# Substitutions in a nanobody designed against a bacterial Cas2 protein

The target is the bacterial CRISPR-associated endoribonuclease Cas2 2, with the sequence: MRLPYLVCYDISDEGRLNRVYRFMKGKGFHIQYSVFYCILTDVELKEMKAEILKLIHSRYDDVRIYPLPNNSLVAVLGVGDRIPDGVEVFY

The starting binder is a nanobody (VHH), with the sequence: QVQLVESGGGLVQPGGSLRLSCVDSRSLVSTSVANWYRQAPGKERELVAALISEEKIWYADSVKGRFTISRDNAKNTVYLQMRDLKPEDTAVYYCNLLDIRTLQLSPWGQGTQVTVSS

Residues are numbered sequentially along each chain, without an antibody numbering scheme. All structures and outcomes here are predictions from a structural model, plausible but not confirmed by experiment.

The site is a largely hydrophobic surface of strands bordered by loops. Target Y37 lies against binder V33, I52 and L98 and forms a hydrogen bond with binder N35, so all three complementarity-determining regions (CDRs) meet there. CDR2 also covers target R2, F29 and I39, while CDR3 reaches target L6, I31, V35 and L68. The nanobody framework adds contacts with target M1, P4, I39 and P69.

Each trial makes one substitution in the working design, the highest-ranked sequence up to that point, and is compared with it.

## Trial 1: I to N at position 52

Changing I to N at position 52, in CDR2, is predicted to diminish binding. I52 rests against target F29 and Y37, whereas N52 keeps only F29. Elsewhere, binder L105 gains contact with target P69. A polar amide is costly to remove from water and probably suits this aromatic patch less well than a hydrocarbon side chain. The working design keeps I52.

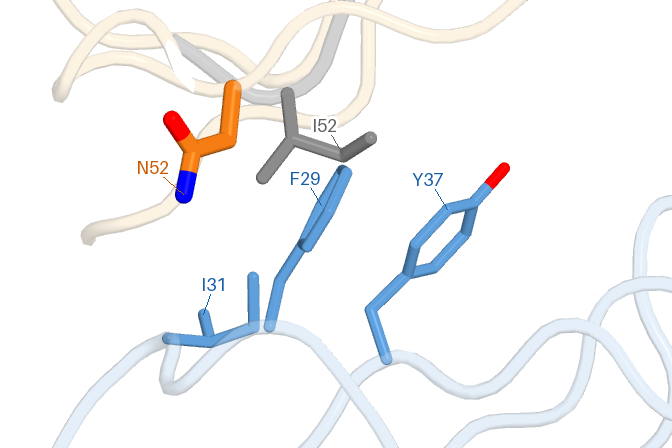
I to N at position 52 beside target F29, I31 and Y37, with the old side chain in gray, the new one in orange and target residues in blue. Throughout, dashed lines are the polar contacts of just the one model drawn; some don't hold up in repeat predictions, and the text doesn't count them.

## Trial 2: Q to N at position 104

With Q to N at position 104, in CDR3, the design ranks about the same. Q104 has no persistent contact with the target. The shorter N104 lies against target F90, and binder L105 again picks up target P69. These added contacts bring no evident advantage, and Q104 stays.

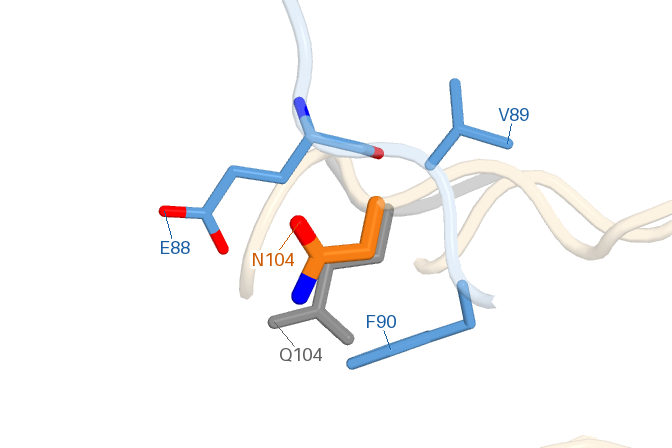
Q to N at position 104, with target E88, V89 and F90.

## Trial 3: V to Y at position 33

The substitution of V to Y at position 33, in CDR1, is predicted to destabilize the complex severely. V33 sits against the ring of target Y37. With Y33 the nanobody cannot be placed reliably on the target, so no new contacts can be described. A likely explanation is that a space suited to a small branched side chain cannot hold an aromatic ring. V33 is retained.

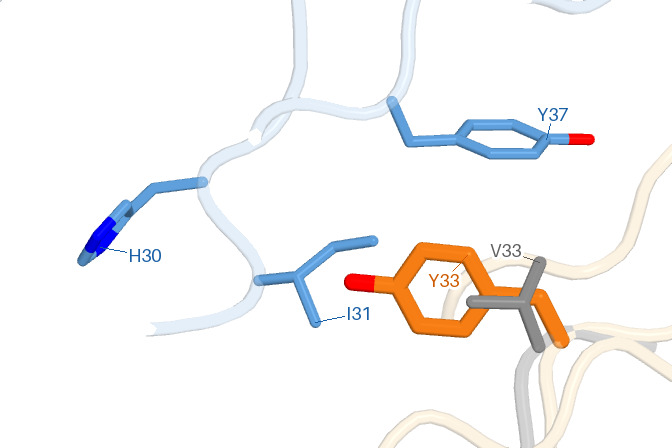
V to Y at position 33, with target H30, I31 and Y37.

## Trial 4: I to N at position 100

Predicted binding is essentially unchanged by I to N at position 100, in CDR3. The hydrophobic contact between I100 and target I31 disappears, while the backbones of binder N100 and R101 form hydrogen bonds to target Q32. The polar gains may roughly offset the lost packing. The working design keeps I100.

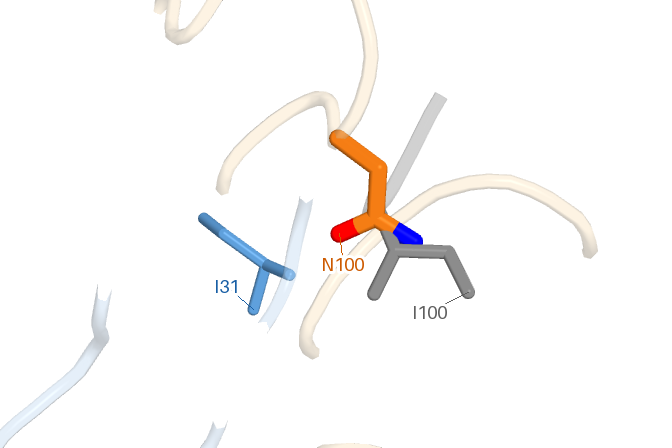
I to N at position 100, next to target I31.

## Trial 5: W to L at position 58

The variant carrying W to L at position 58, in CDR2, ranks far lower. W58 spreads its indole ring across target R2 and I39, and with L58 the model finds no dependable arrangement of the complex. Because L is also nonpolar, hydrophobicity alone seems insufficient here, and the broad, flat surface of the ring probably matters. W58 remains.

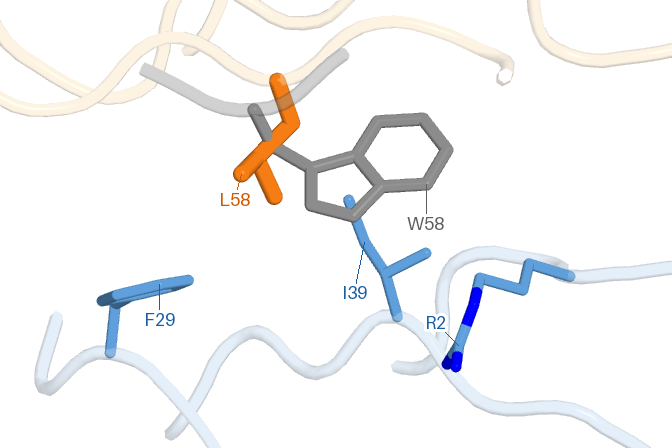
W to L at position 58, with target R2, F29 and I39.

## Trial 6: L to A at position 103

Shortening L to A at position 103, in CDR3, is predicted to diminish binding. L103 packs against target V35. A103 only grazes target L6, V87 and E88, and the nanobody shifts on the target. This suggests that the longer side chain helps seat CDR3 on the hydrophobic strands, which a methyl group can hardly reach. L103 is retained.

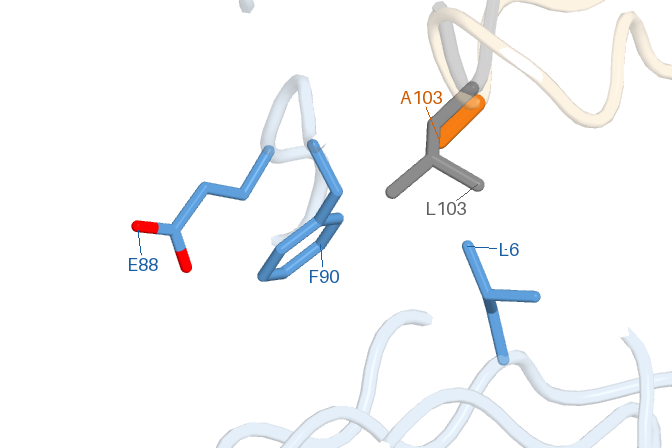
L to A at position 103, with the old binder laid onto the new pose near target L6, E88 and F90.

## Trial 7: A to G at position 34

The ranking holds steady after A to G at position 34, in CDR1. Neither residue makes lasting contact with the target, although the flanking binder residues V33 and N35 both do. The methyl group probably points away from the interface, where its removal has little bearing on the complex. A34 stays.

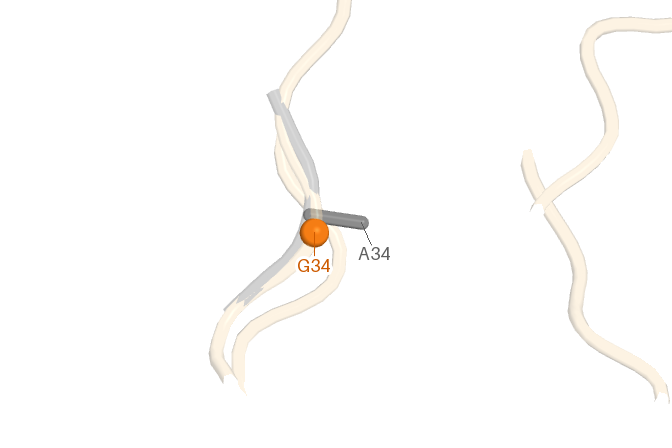
A to G at position 34, with no target residue close enough to be drawn.

## Trial 8: N to Y at position 35

Changing N to Y at position 35, in CDR1, is predicted to diminish binding sharply. N35 forms a hydrogen bond with target Y37, whereas the Y35 variant has no trustworthy placement on the target. Y can also form hydrogen bonds, but its hydroxyl lies much farther from the backbone. The substitution plausibly both breaks the existing bond and crowds the center of the interface. N35 is kept.

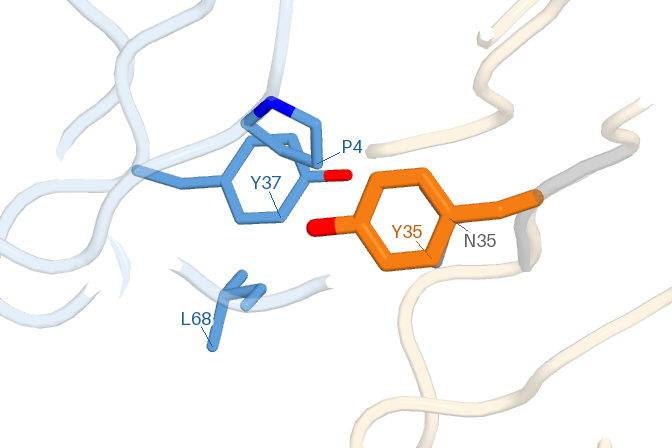
N to Y at position 35, with the variant laid onto the earlier design's pose near target P4, Y37 and L68.

## Trial 9: P to V at position 107

The substitution of P to V at position 107, in CDR3, leaves the predicted stability of the complex about where it is. P107 does not consistently touch the target, and V107 merely brushes target F90. Binder L105 gains target P69, as in trials 1 and 2. Position 107 appears peripheral, and the working design keeps P.

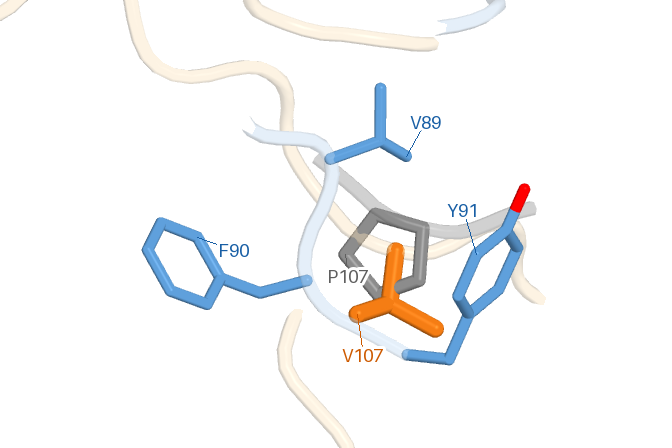
P to V at position 107, with target V89, F90 and Y91.

## Trial 10: I to V at position 52

Trimming I to V at position 52, in CDR2, is predicted to boost binding. V52 stays against target F29 but gives up the contact that I52 makes with target Y37, and binder L105 gains target P69.

N52 produces the same contact changes in trial 1 and ranks lower, so the contacts alone do not explain the result. One reading that fits both trials is that a slightly smaller side chain sits more comfortably beside target F29, provided it remains nonpolar. V52 enters the working design.

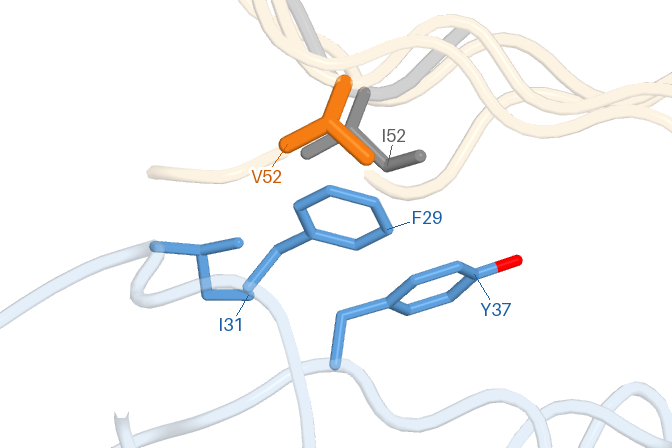
I to V at position 52, with target F29, I31 and Y37.

## Trial 11: Q to R at position 104

With Q to R at position 104, in CDR3, the variant ranks about level with the working design. Q104 now lightly touches target F90, while R104 packs against that ring and forms a salt bridge with target E88. Charge pairs at the edge of an interface compete with water and restrict flexible side chains, which may explain why this one yields no net gain. Q104 stays.

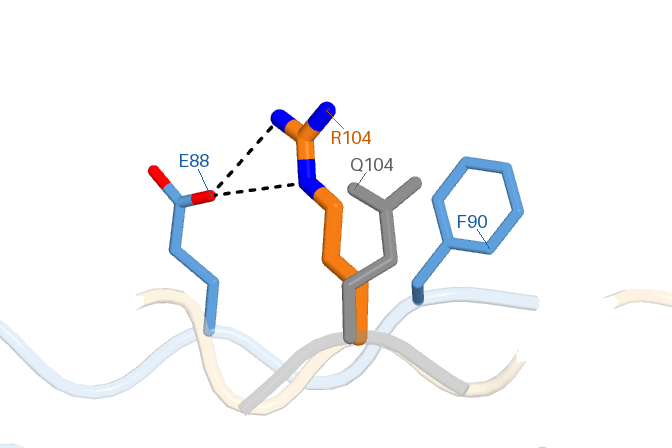
Q to R at position 104, with target E88 and F90.

## Trial 12: L to V at position 98

The change of L to V at position 98, in CDR3, is predicted to destabilize the complex. L98 packs against target L6 and Y37, whereas V98 makes only glancing contact with target Y37 and L68. V is still hydrophobic but is shorter, and it probably leaves this central part of the interface loosely filled. L98 is retained.

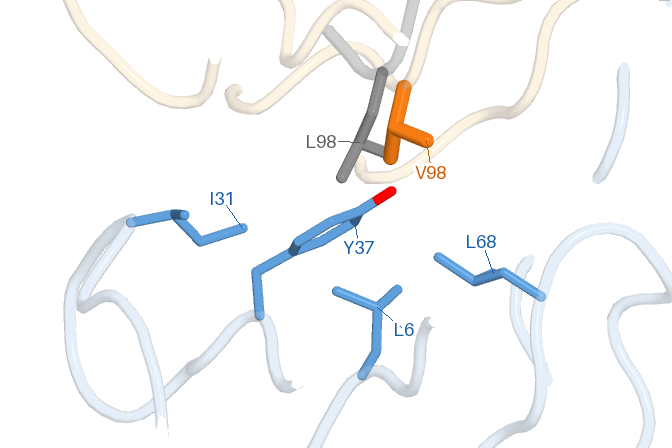
L to V at position 98, with target L6, I31, Y37 and L68.

## Trial 13: L to Y at position 98

After L to Y at position 98, the design ranks lower. Y98 keeps target L6 but exchanges target Y37 for L68. Contacts also change farther away: binder R26, L105 and P107 gain target F90, V87 and Y91, respectively. Binder L103 loses target V35, and the nanobody's own Y37 loses target P69.

The larger ring appears to trade packing in the main site for contacts near the target's C terminus. Together with trial 12, this suggests that L has about the size and shape this space accommodates. L98 stays.

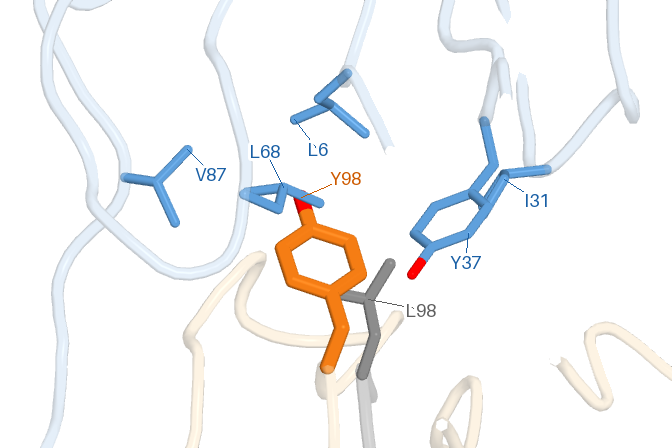
L to Y at position 98, with target L6, I31, Y37, L68 and V87.

## Trial 14: R to S at position 101

No appreciable change in binding is predicted for R to S at position 101, in CDR3. Both residues only skim target Q32, so the long side chain and its positive charge seem to contribute little to the interface. The working design keeps R101.

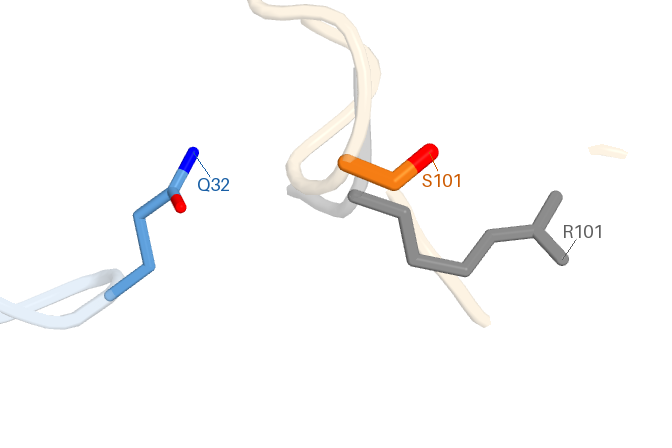
R to S at position 101, next to target Q32.

## Trial 15: N to Y at position 35

The substitution of N to Y at position 35, now made alongside V52, ranks far lower than the working design. As in trial 8, replacing the CDR1 amide that bonds to target Y37 leaves the model unable to settle on a binding orientation. The smaller residue at position 52 apparently does nothing to make room for the ring. N35 remains.

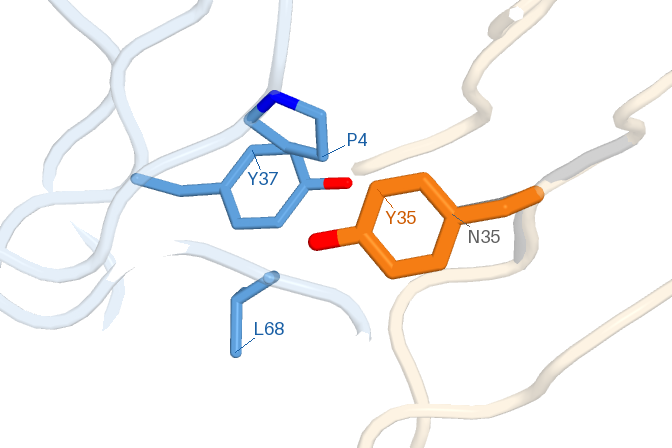
N to Y at position 35, with the variant superimposed on the earlier design's pose beside target P4, Y37 and L68.

## Trial 16: L to S at position 105

Changing L to S at position 105, in CDR3, is predicted to stabilize the complex. L105 lies against target L68 and P69. S105 instead sits against target P69 and N70 and forms hydrogen bonds with N70 that involve the side chains and backbones of both residues. Elsewhere, binder A50 and V52 gain contact with target Y37 and binder L98 gains target L68, while binder Y37 loses target P69.

This target loop offers polar groups that a hydrocarbon side chain cannot satisfy. A small hydroxyl-bearing residue probably pairs with them while letting the hydrophobic center settle closer. S105 joins V52 in the working design.

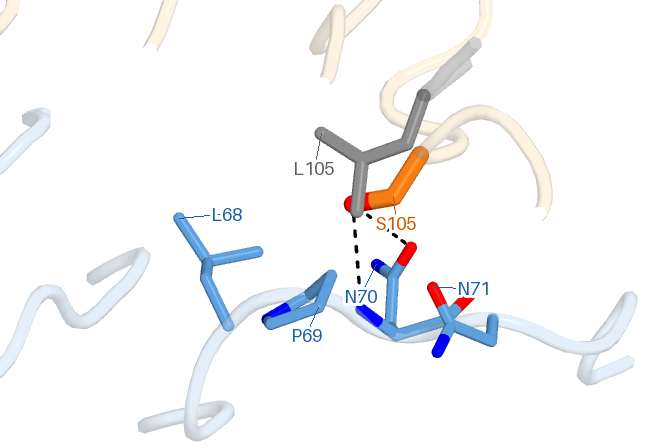
L to S at position 105, with target L68, P69, N70 and N71.

## Trial 17: S to Y at position 105

Enlarging S to Y at position 105 is predicted to diminish binding greatly. Y105 packs against target L68 and P69 and forms a hydrogen bond with target Y37, but the bonds from S105 to target N70 are gone. Binder A50 loses target Y37, binder L98 loses target L68, and the backbone of binder L103 loses its hydrogen bond to target N70.

Keeping a hydroxyl is evidently not enough. The bulky ring probably holds CDR3 away from N70 and loosens the neighboring packing. S105 is retained.

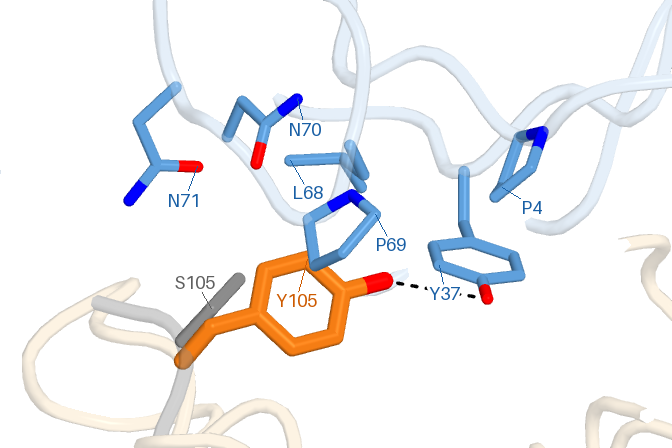
S to Y at position 105, with target P4, Y37, L68, P69, N70 and N71.

## The final design

The best design overall carries I to V at position 52 and L to S at position 105. It ranks far higher than the starting nanobody, and its interface is modelled with confidence.

Its sequence is: QVQLVESGGGLVQPGGSLRLSCVDSRSLVSTSVANWYRQAPGKERELVAALVSEEKIWYADSVKGRFTISRDNAKNTVYLQMRDLKPEDTAVYYCNLLDIRTLQSSPWGQGTQVTVSS

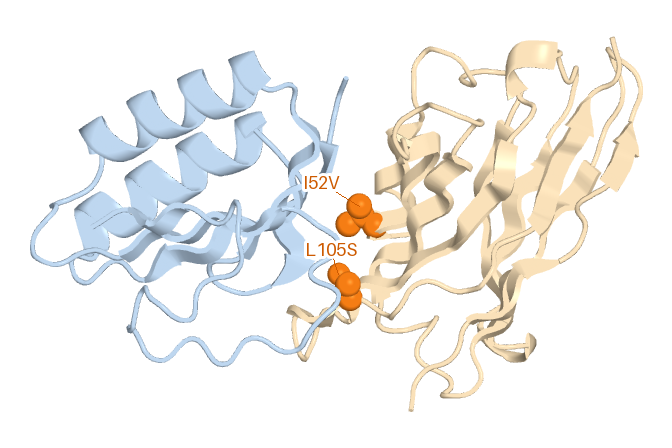
The whole final complex, with the target in pale blue, the binder in pale orange and the side chains that differ from the start as orange spheres.

## What this target wants from a binder

The predictions favor a closely fitted, mostly nonpolar surface around target Y37. Binder V33, A50, V52 and L98 supply the packing, and the compact amide of N35 supplies a hydrogen bond. Position 52 does best with a small hydrophobic residue, and position 98 with the intermediate size of L. Around this center, the predictions favor a broad aromatic ring at binder position 58, over target R2, F29 and I39, and a hydrophobic side chain at position 103 long enough to reach target L6 and V35. At position 105, they favor a small polar residue that can form hydrogen bonds with target N70.

The substitutions tried at binder positions 34, 100, 101, 104 and 107 make little predicted difference, even when they add a hydrogen bond or a salt bridge. The changes to avoid, according to the model, are a bulky Y at position 33, 35, 98 or 105, a polar amide at position 52, and smaller side chains at positions 58, 98 and 103.